# Edits to an antibody Fv against a Lysobacter glyoxalase-like protein

The target is a glyoxalase-like domain-containing protein from Lysobacter: MINAHEQSEGRLFLQLYCHDQEQMAQFYESVLPFARVSDYIHGTGGGGEGYRHLVLARKDNGGAQIHLIHAKSWEEKALIGNLHFCVSVRRPLQIREFIEWRGLNVVAYHEAPWQETLVFQDPAGNTVSAVAFAPEVVGCGS

The starting Fv, numbered sequentially along each chain, is: VH: QVQLQQSGPELVRPGASVKMSCKASGYTFPIYMDHWVKQRPGQALEWIGMITNISGTVTLNQKFRGKATLNVDKSSNTAYMQLSSLTSEDSAVYYCARSESPILYWGQGTTLTVSS VL: DIQMTQSPASLSASVGETVTITCRASENVGNSVTWYQQKQGKSPQLLVYNANNLAEGVPSRFSGSGSGTQFSLKINSLQPEDFGGYFCQHRFLDPATFGGGTKLEVK

The two are predicted to dock like this:
Amino acid sequence: MINAHEQSEGRLFLQLYCHDQEQMAQFYESVLPFARVSDYIHGTGGGGEGYRHLVLARKDNGGAQIHLIHAKSWEEKALIGNLHFCVSVRRPLQIREFIEWRGLNVVAYHEAPWQETLVFQDPAGNTVSAVAFAPEVVGCGS
Amino acid sequence: QVQLQQSGPELVRPGASVKMSCKASGYTFPIYMDHWVKQRPGQALEWIGMITNISGTVTLNQKFRGKATLNVDKSSNTAYMQLSSLTSEDSAVYYCARSESPILYWGQGTTLTVSS
Amino acid sequence: DIQMTQSPASLSASVGETVTITCRASENVGNSVTWYQQKQGKSPQLLVYNANNLAEGVPSRFSGSGSGTQFSLKINSLQPEDFGGYFCQHRFLDPATFGGGTKLEVK
Repeated sequence: MINAHEQSEGRLFLQLYCHDQEQMAQFYESVLPFARVSDYIHGTGGGGEGYRHLVLARKDNGGAQIHLIHAKSWEEKALIGNLHFCVSVRRPLQIREFIEWRGLNVVAYHEAPWQETLVFQDPAGNTVSAVAFAPEVVGCGS
Repeated sequence: QVQLQQSGPELVRPGASVKMSCKASGYTFPIYMDHWVKQRPGQALEWIGMITNISGTVTLNQKFRGKATLNVDKSSNTAYMQLSSLTSEDSAVYYCARSESPILYWGQGTTLTVSS
Repeated sequence: DIQMTQSPASLSASVGETVTITCRASENVGNSVTWYQQKQGKSPQLLVYNANNLAEGVPSRFSGSGSGTQFSLKINSLQPEDFGGYFCQHRFLDPATFGGGTKLEVK
């Protein structure tokens, strides 16, 4: 469980704006190695309802978190689908089957001796690279 | 071509459990998912869930959490589904299917009858 | 859950006619709709995936169309082997919900 002390832990997180927080959470939980770890309201200083943060984290480490936020304003809606980031996985090809089964967009697949990479779009249109590195390459390992 | 052979019909009492099998034979790709689907007489198909061959990751329809358990045995190329705490609502034909997108192979179905 | 509303529930037609079956998704599912044929007593068979792609070995008289929430399966110049059941399914989110089905009968 992540609480008000999470900033003291030096944690990096991504904020992803989306139309549907549950849709996005289900995608990341089923396609990638994420699990829900927190669900809370972050206030804007008392002027409104605040924002629900649905928080996902890697199942097996203390890596970066993803905070899913429903986009309310026009400016926030313009941020939907605008991120590109990487996630380490064991077999990018297995992720491709998940993506293709769902009819989602596979952007690219690259295989080299040092790296296997699948590039795809999540339901909000963000570009995600699922990567596996060879053992002697420093990066997103398993 | 992959062929999926499902286990034979089951007649069981309420409250019991049953384990069904789905054996694959023939040529198969190294990456696939196995799906399970329920069909009661005269009703629509219901997707129960899926299991991956590499990681063994299970995704279940929430309606079947606590009801269905999915497993694979790679050495025999066989997928399994166990249904627990059976009631008359569980009487149906159950299909397994293997996706190697875009290709989808189907088993012949296993008929389950839950009768007191 | 995303619901798939399929219509008509039954349809009578003669060999040589052209028929259209429709499905409406309760939410936007993009192109993530699949069509199946199911003969009585048999398992389903894939016809169309991702809304408009024919599966391997499916005759060209079948076609799928649509995106978002409205989808159709069209069968041109019906053949005797085309009579039977037809189902749509979305695969956009779990559970991958099926439509109620259409029974296509010879007139």

Every structure and binding effect described here is predicted by computation, not measured.

## The CDR3 loops and heavy CDR1

The first candidate carries heavy S101D. The serine hydrogen-bonds to target E97 through both its backbone and its side chain, and rests against target E100. The predicted effect is strongly negative. The model finds no reliable binding arrangement, so new contacts cannot be assigned. A likely cause is that aspartate replaces a hydrogen-bond donor with a negative charge beside two glutamates.

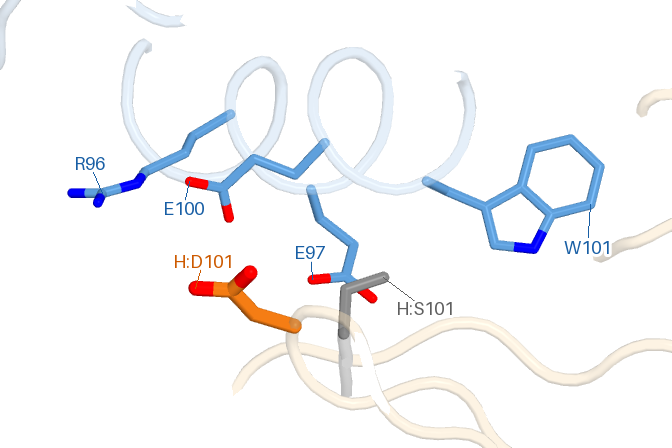
Heavy S101D is shown with target R96, E97, E100 and W101, with the old side chain in gray, the new one in orange and the target residues in blue. Dashes in these pictures mark polar contacts in a single prediction; the text follows the consensus of the predictions, so the two can differ.

Heavy Y32P replaces a CDR1 tyrosine that only grazes target Q94. This candidate ranks far lower than the parent sequence and cannot be placed on the target with confidence. So slight a contact hardly explains the loss. Proline restricts the backbone and lacks an amide hydrogen, so it may distort the loop that presents heavy I31 and M33 to the target.

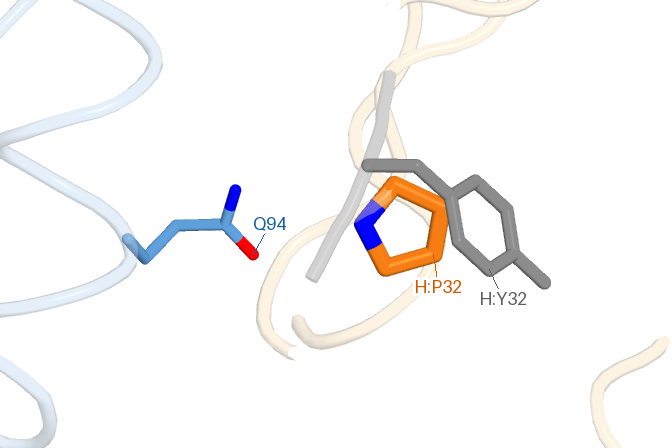
Heavy Y32P, overlaid on the pose of the parent sequence, is shown with target Q94.

In light CDR3, R91A shortens an arginine that lies against target W101. The edit is predicted to be very harmful, and the geometry of the complex becomes uncertain. Arginine offers a long chain and a flat, charged tip, both suited to an aromatic ring, and alanine is probably too small to replace that surface.

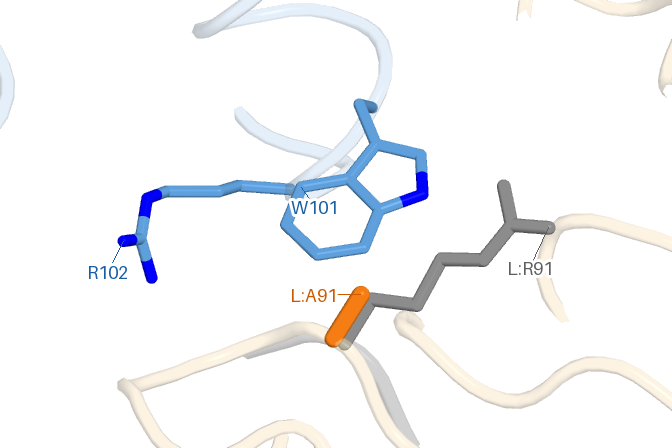
Light R91A is shown with target W101 and R102.

Heavy M33K changes a methionine that contacts target E97, F98 and W101. The candidate ranks much lower, again without a dependable model of the complex. Although lysine could in principle pair with target E97, its charge is probably costly to bury against two aromatic rings. The starting design remains the parent sequence.

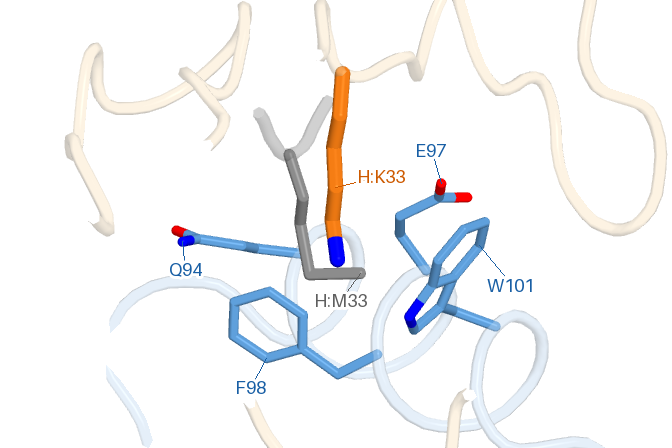
Heavy M33K is shown with target Q94, E97, F98 and W101.

## The light chain near target Q23 and P123

Light G30L adds a side chain at a CDR1 position that has no consistent contact with the target. The predicted effect is positive, and the edit enters the parent sequence. The leucine reaches target P123, while light F92 also gains contact with P123 and light L93 with target F27. The benefit plausibly comes from added nonpolar packing, both directly and through a small adjustment of light CDR3.

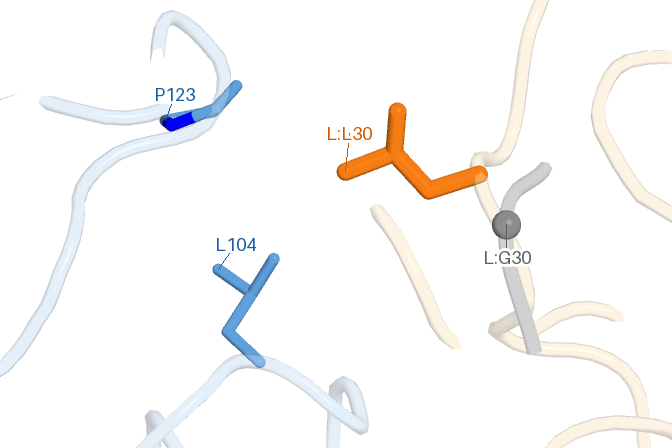
Light G30L is shown with target L104 and P123.

The next edit, light L93F, replaces a leucine that now touches target Q23, Q26 and F27. It is predicted to be harmful and is not kept. Phenylalanine retains the contacts with both glutamines but loses target F27. The rigid ring may fit this helical surface less well than the branched leucine, despite its greater size.

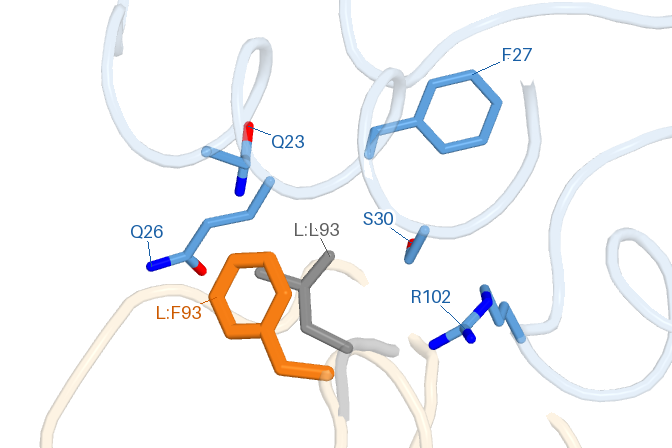
Light L93F is shown with target Q23, Q26, F27, S30 and R102.

Light F92L alters the neighboring residue, which lies against target Q23 and P123 and hydrogen-bonds through its backbone to target R102. This candidate ranks far higher and becomes the parent sequence. Leucine keeps the Q23 contact and the backbone bond, but touches target L104 in place of P123. It may fit against L104 more readily than the ring does, with light L30 already covering P123.

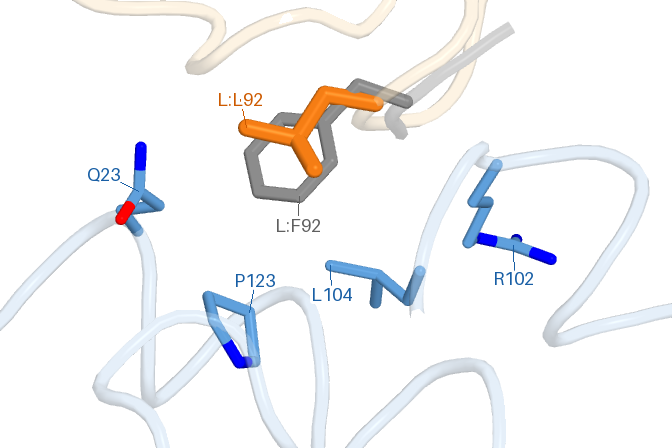
Light F92L is shown with target Q23, R102, L104 and P123.

## The heavy chain along the helix bearing target E97

Heavy I31N puts a polar amide in place of an isoleucine that contacts target L93. The edit is predicted to be harmless but brings no gain, so it is not carried forward. Asparagine still touches target L93, while heavy T52 loses its contact with target Q94 and heavy I54 its contact with target R91. These contacts appear to contribute little.

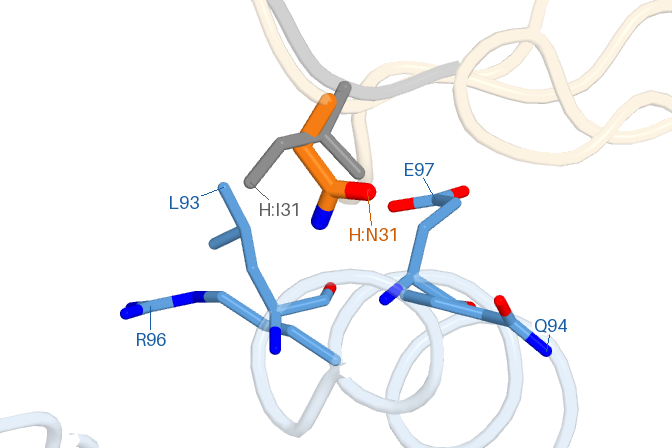
Heavy I31N is shown with target L93, Q94, R96 and E97.

Heavy S99T adds a methyl group to a serine that hydrogen-bonds to target E97 and sits against target W101. The candidate ranks about level with the parent sequence, which stays unchanged. Threonine loses the hydrogen bond and only brushes both residues, suggesting that this particular bond to E97 is dispensable.

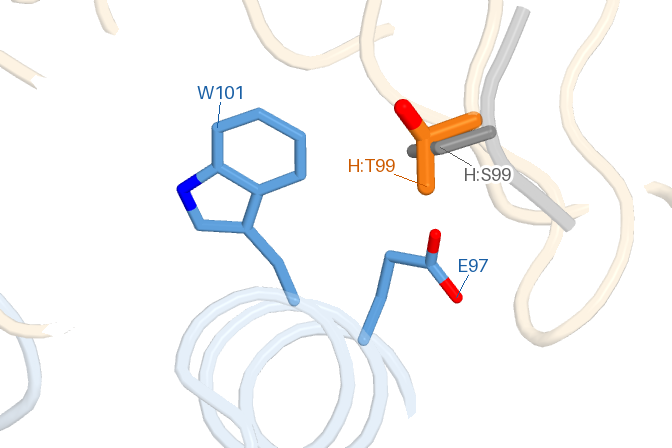
Heavy S99T is shown with target E97 and W101.

Heavy S101D is now made in the parent sequence containing light L30 and L92. The serine still forms backbone and side-chain hydrogen bonds to target E97 and touches target E100. The predicted effect is large and negative, and serine is retained. This time the complex can be interpreted: aspartate keeps the backbone bond and the E100 contact, loses the side-chain bond, and brings its charge close to target E100. That supports a lost donor and charge repulsion as the explanation in both backgrounds, although their shares cannot be separated.

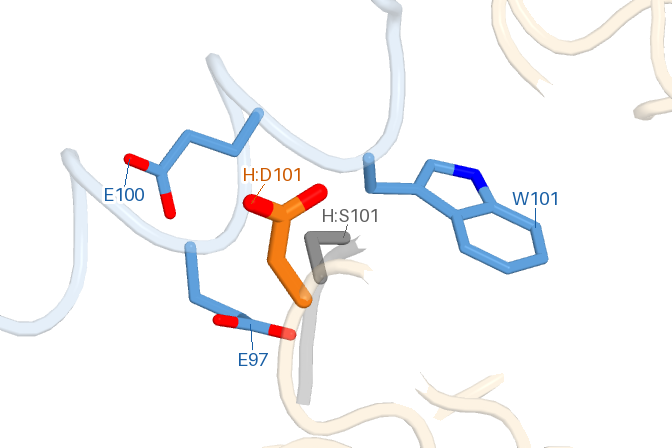
Heavy S101D is shown with target E97, E100 and W101.

## Light and heavy loops across the binding site

Light L92V shortens the leucine that contacts target Q23 and L104 and forms a backbone hydrogen bond to target R102. The candidate ranks far lower and is set aside. Valine preserves the Q23 contact and the backbone bond but no longer reaches L104, and a new backbone hydrogen bond from light D94 to target Q26 does not compensate. With light L30 present, leucine is the only one of the three residues tried at light position 92 that packs against target L104, which suggests that shape and reach matter more than hydrophobicity alone.

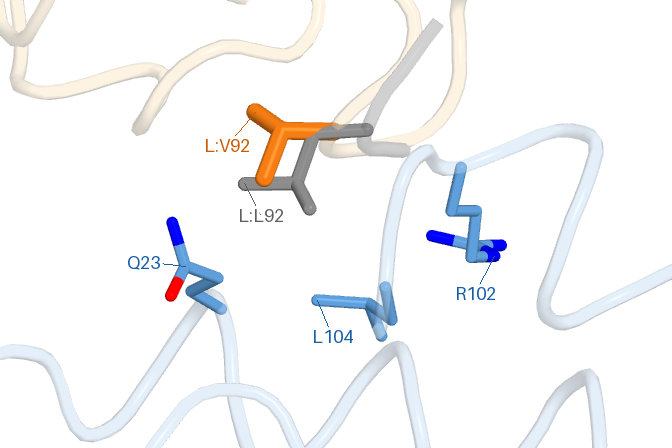
Light L92V is shown with target Q23, R102 and L104.

In heavy CDR2, I54S replaces an isoleucine that leans on target R91. The predicted effect is neutral, and the parent sequence keeps isoleucine. Serine gives up that contact and hydrogen-bonds to target Q94. The two interactions may be of similar value, or neither may matter much.

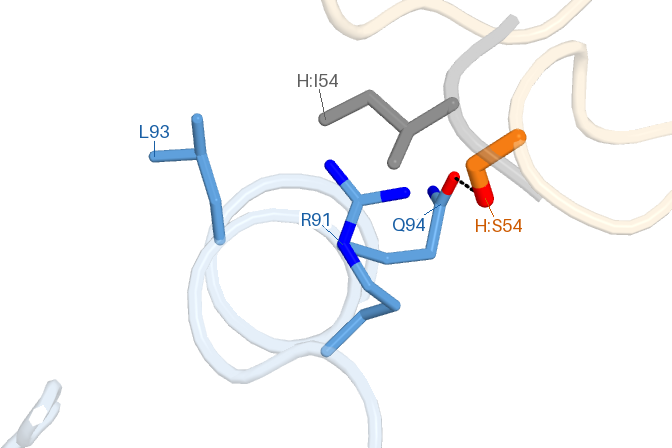
Heavy I54S is shown with target R91, L93 and Q94.

Light L30V trims the leucine that rests on target P123. The edit is predicted to be harmful, so leucine stays. Valine makes only marginal contact with the proline. Taken with the original glycine, this suggests that the position needs a side chain long enough to span the gap to P123.

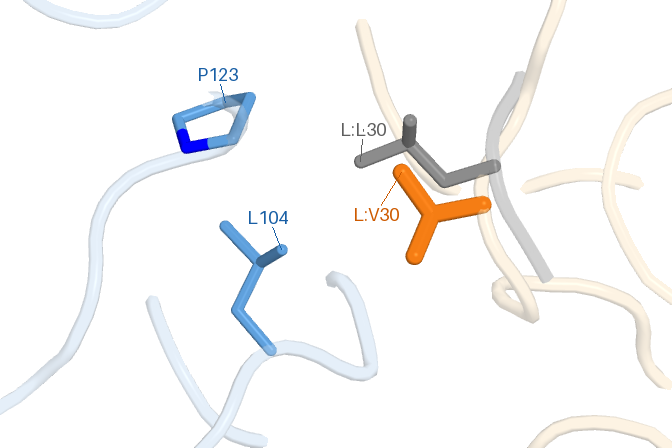
Light L30V is shown with target L104 and P123.

Heavy E100R reverses the charge of a CDR3 residue in glancing contact with target E97. The candidate ranks higher, and the edit joins the parent sequence. Arginine also only grazes E97 and forms no modelled salt bridge, so direct contacts do not explain the gain. A longer-range electrostatic effect is plausible, because this loop faces the acidic target residues E97 and E100.

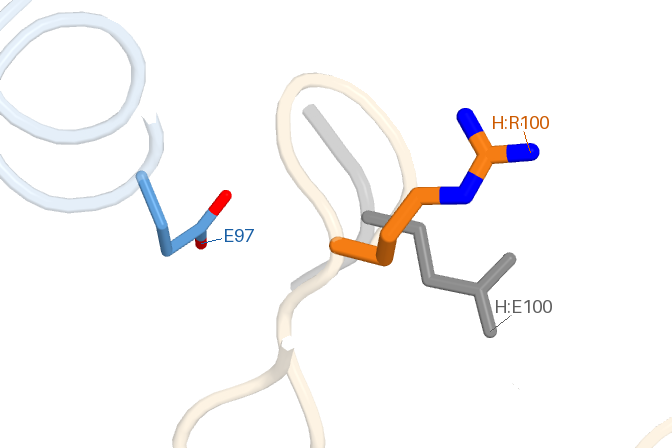
Heavy E100R is shown with target E97.

Heavy I54V removes one carbon from the isoleucine touching target R91. The ranking is essentially unchanged, and the edit is not adopted. Valine maintains the same contact. Since isoleucine, valine and serine fare alike, this position seems to place few demands on its side chain.

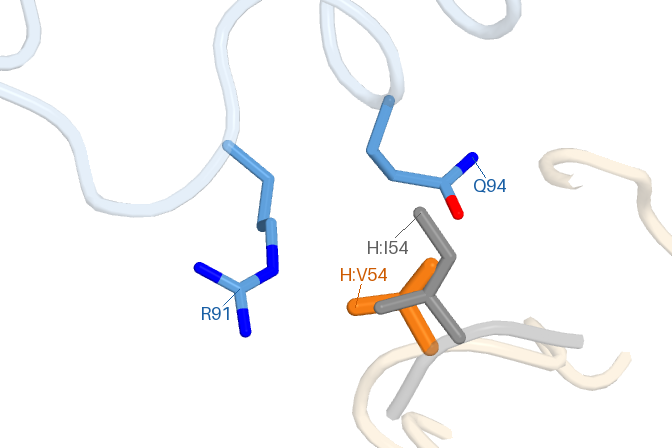
Heavy I54V is shown with target R91 and Q94.

## The interface as a whole

The best design combines light G30L, light F92L and heavy E100R. It ranks far higher than the starting design, and its interface is predicted with confidence.

Its sequence is: VH: QVQLQQSGPELVRPGASVKMSCKASGYTFPIYMDHWVKQRPGQALEWIGMITNISGTVTLNQKFRGKATLNVDKSSNTAYMQLSSLTSEDSAVYYCARSRSPILYWGQGTTLTVSS VL: DIQMTQSPASLSASVGETVTITCRASENVLNSVTWYQQKQGKSPQLLVYNANNLAEGVPSRFSGSGSGTQFSLKINSLQPEDFGGYFCQHRLLDPATFGGGTKLEVK

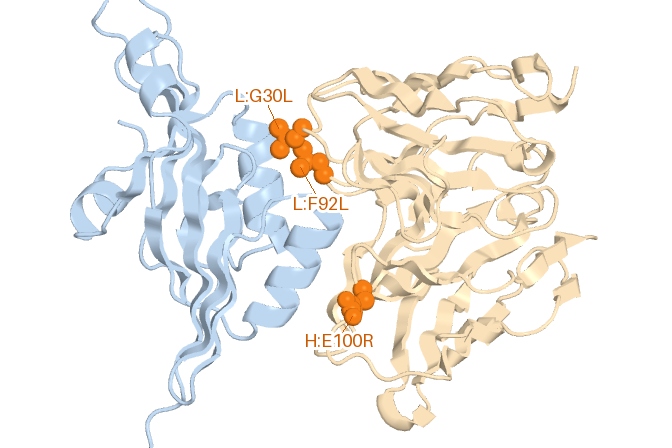
The final complex is shown with the target in pale blue, the binder in pale orange and the side chains that differ from the start as orange spheres.

The predictions favor a binder that covers target F98 and W101 while complementing the acidic residues beside them. Methionine at heavy 33 contacts both rings, and arginine at light 91 lies against W101. Heavy 101 is best served by a small, neutral hydrogen-bond donor to target E97, and arginine is preferred to glutamate at heavy 100.

On the light chain, the predictions favor leucine at three positions: 30 against target P123, 92 against target L104, and 93 against target F27. Target R102 is engaged by light S32, the backbone of light L92 and a salt bridge from light D94, although no edit isolates the value of these bonds. Heavy 31, 54 and 99 tolerate the substitutions tried.

The changes the predictions disfavor are a negative charge at heavy 101, lysine at heavy 33, proline at heavy 32 and truncation of light R91. They also disfavor the shorter valine at light 30 or 92 and the bulkier phenylalanine at light 92 or 93.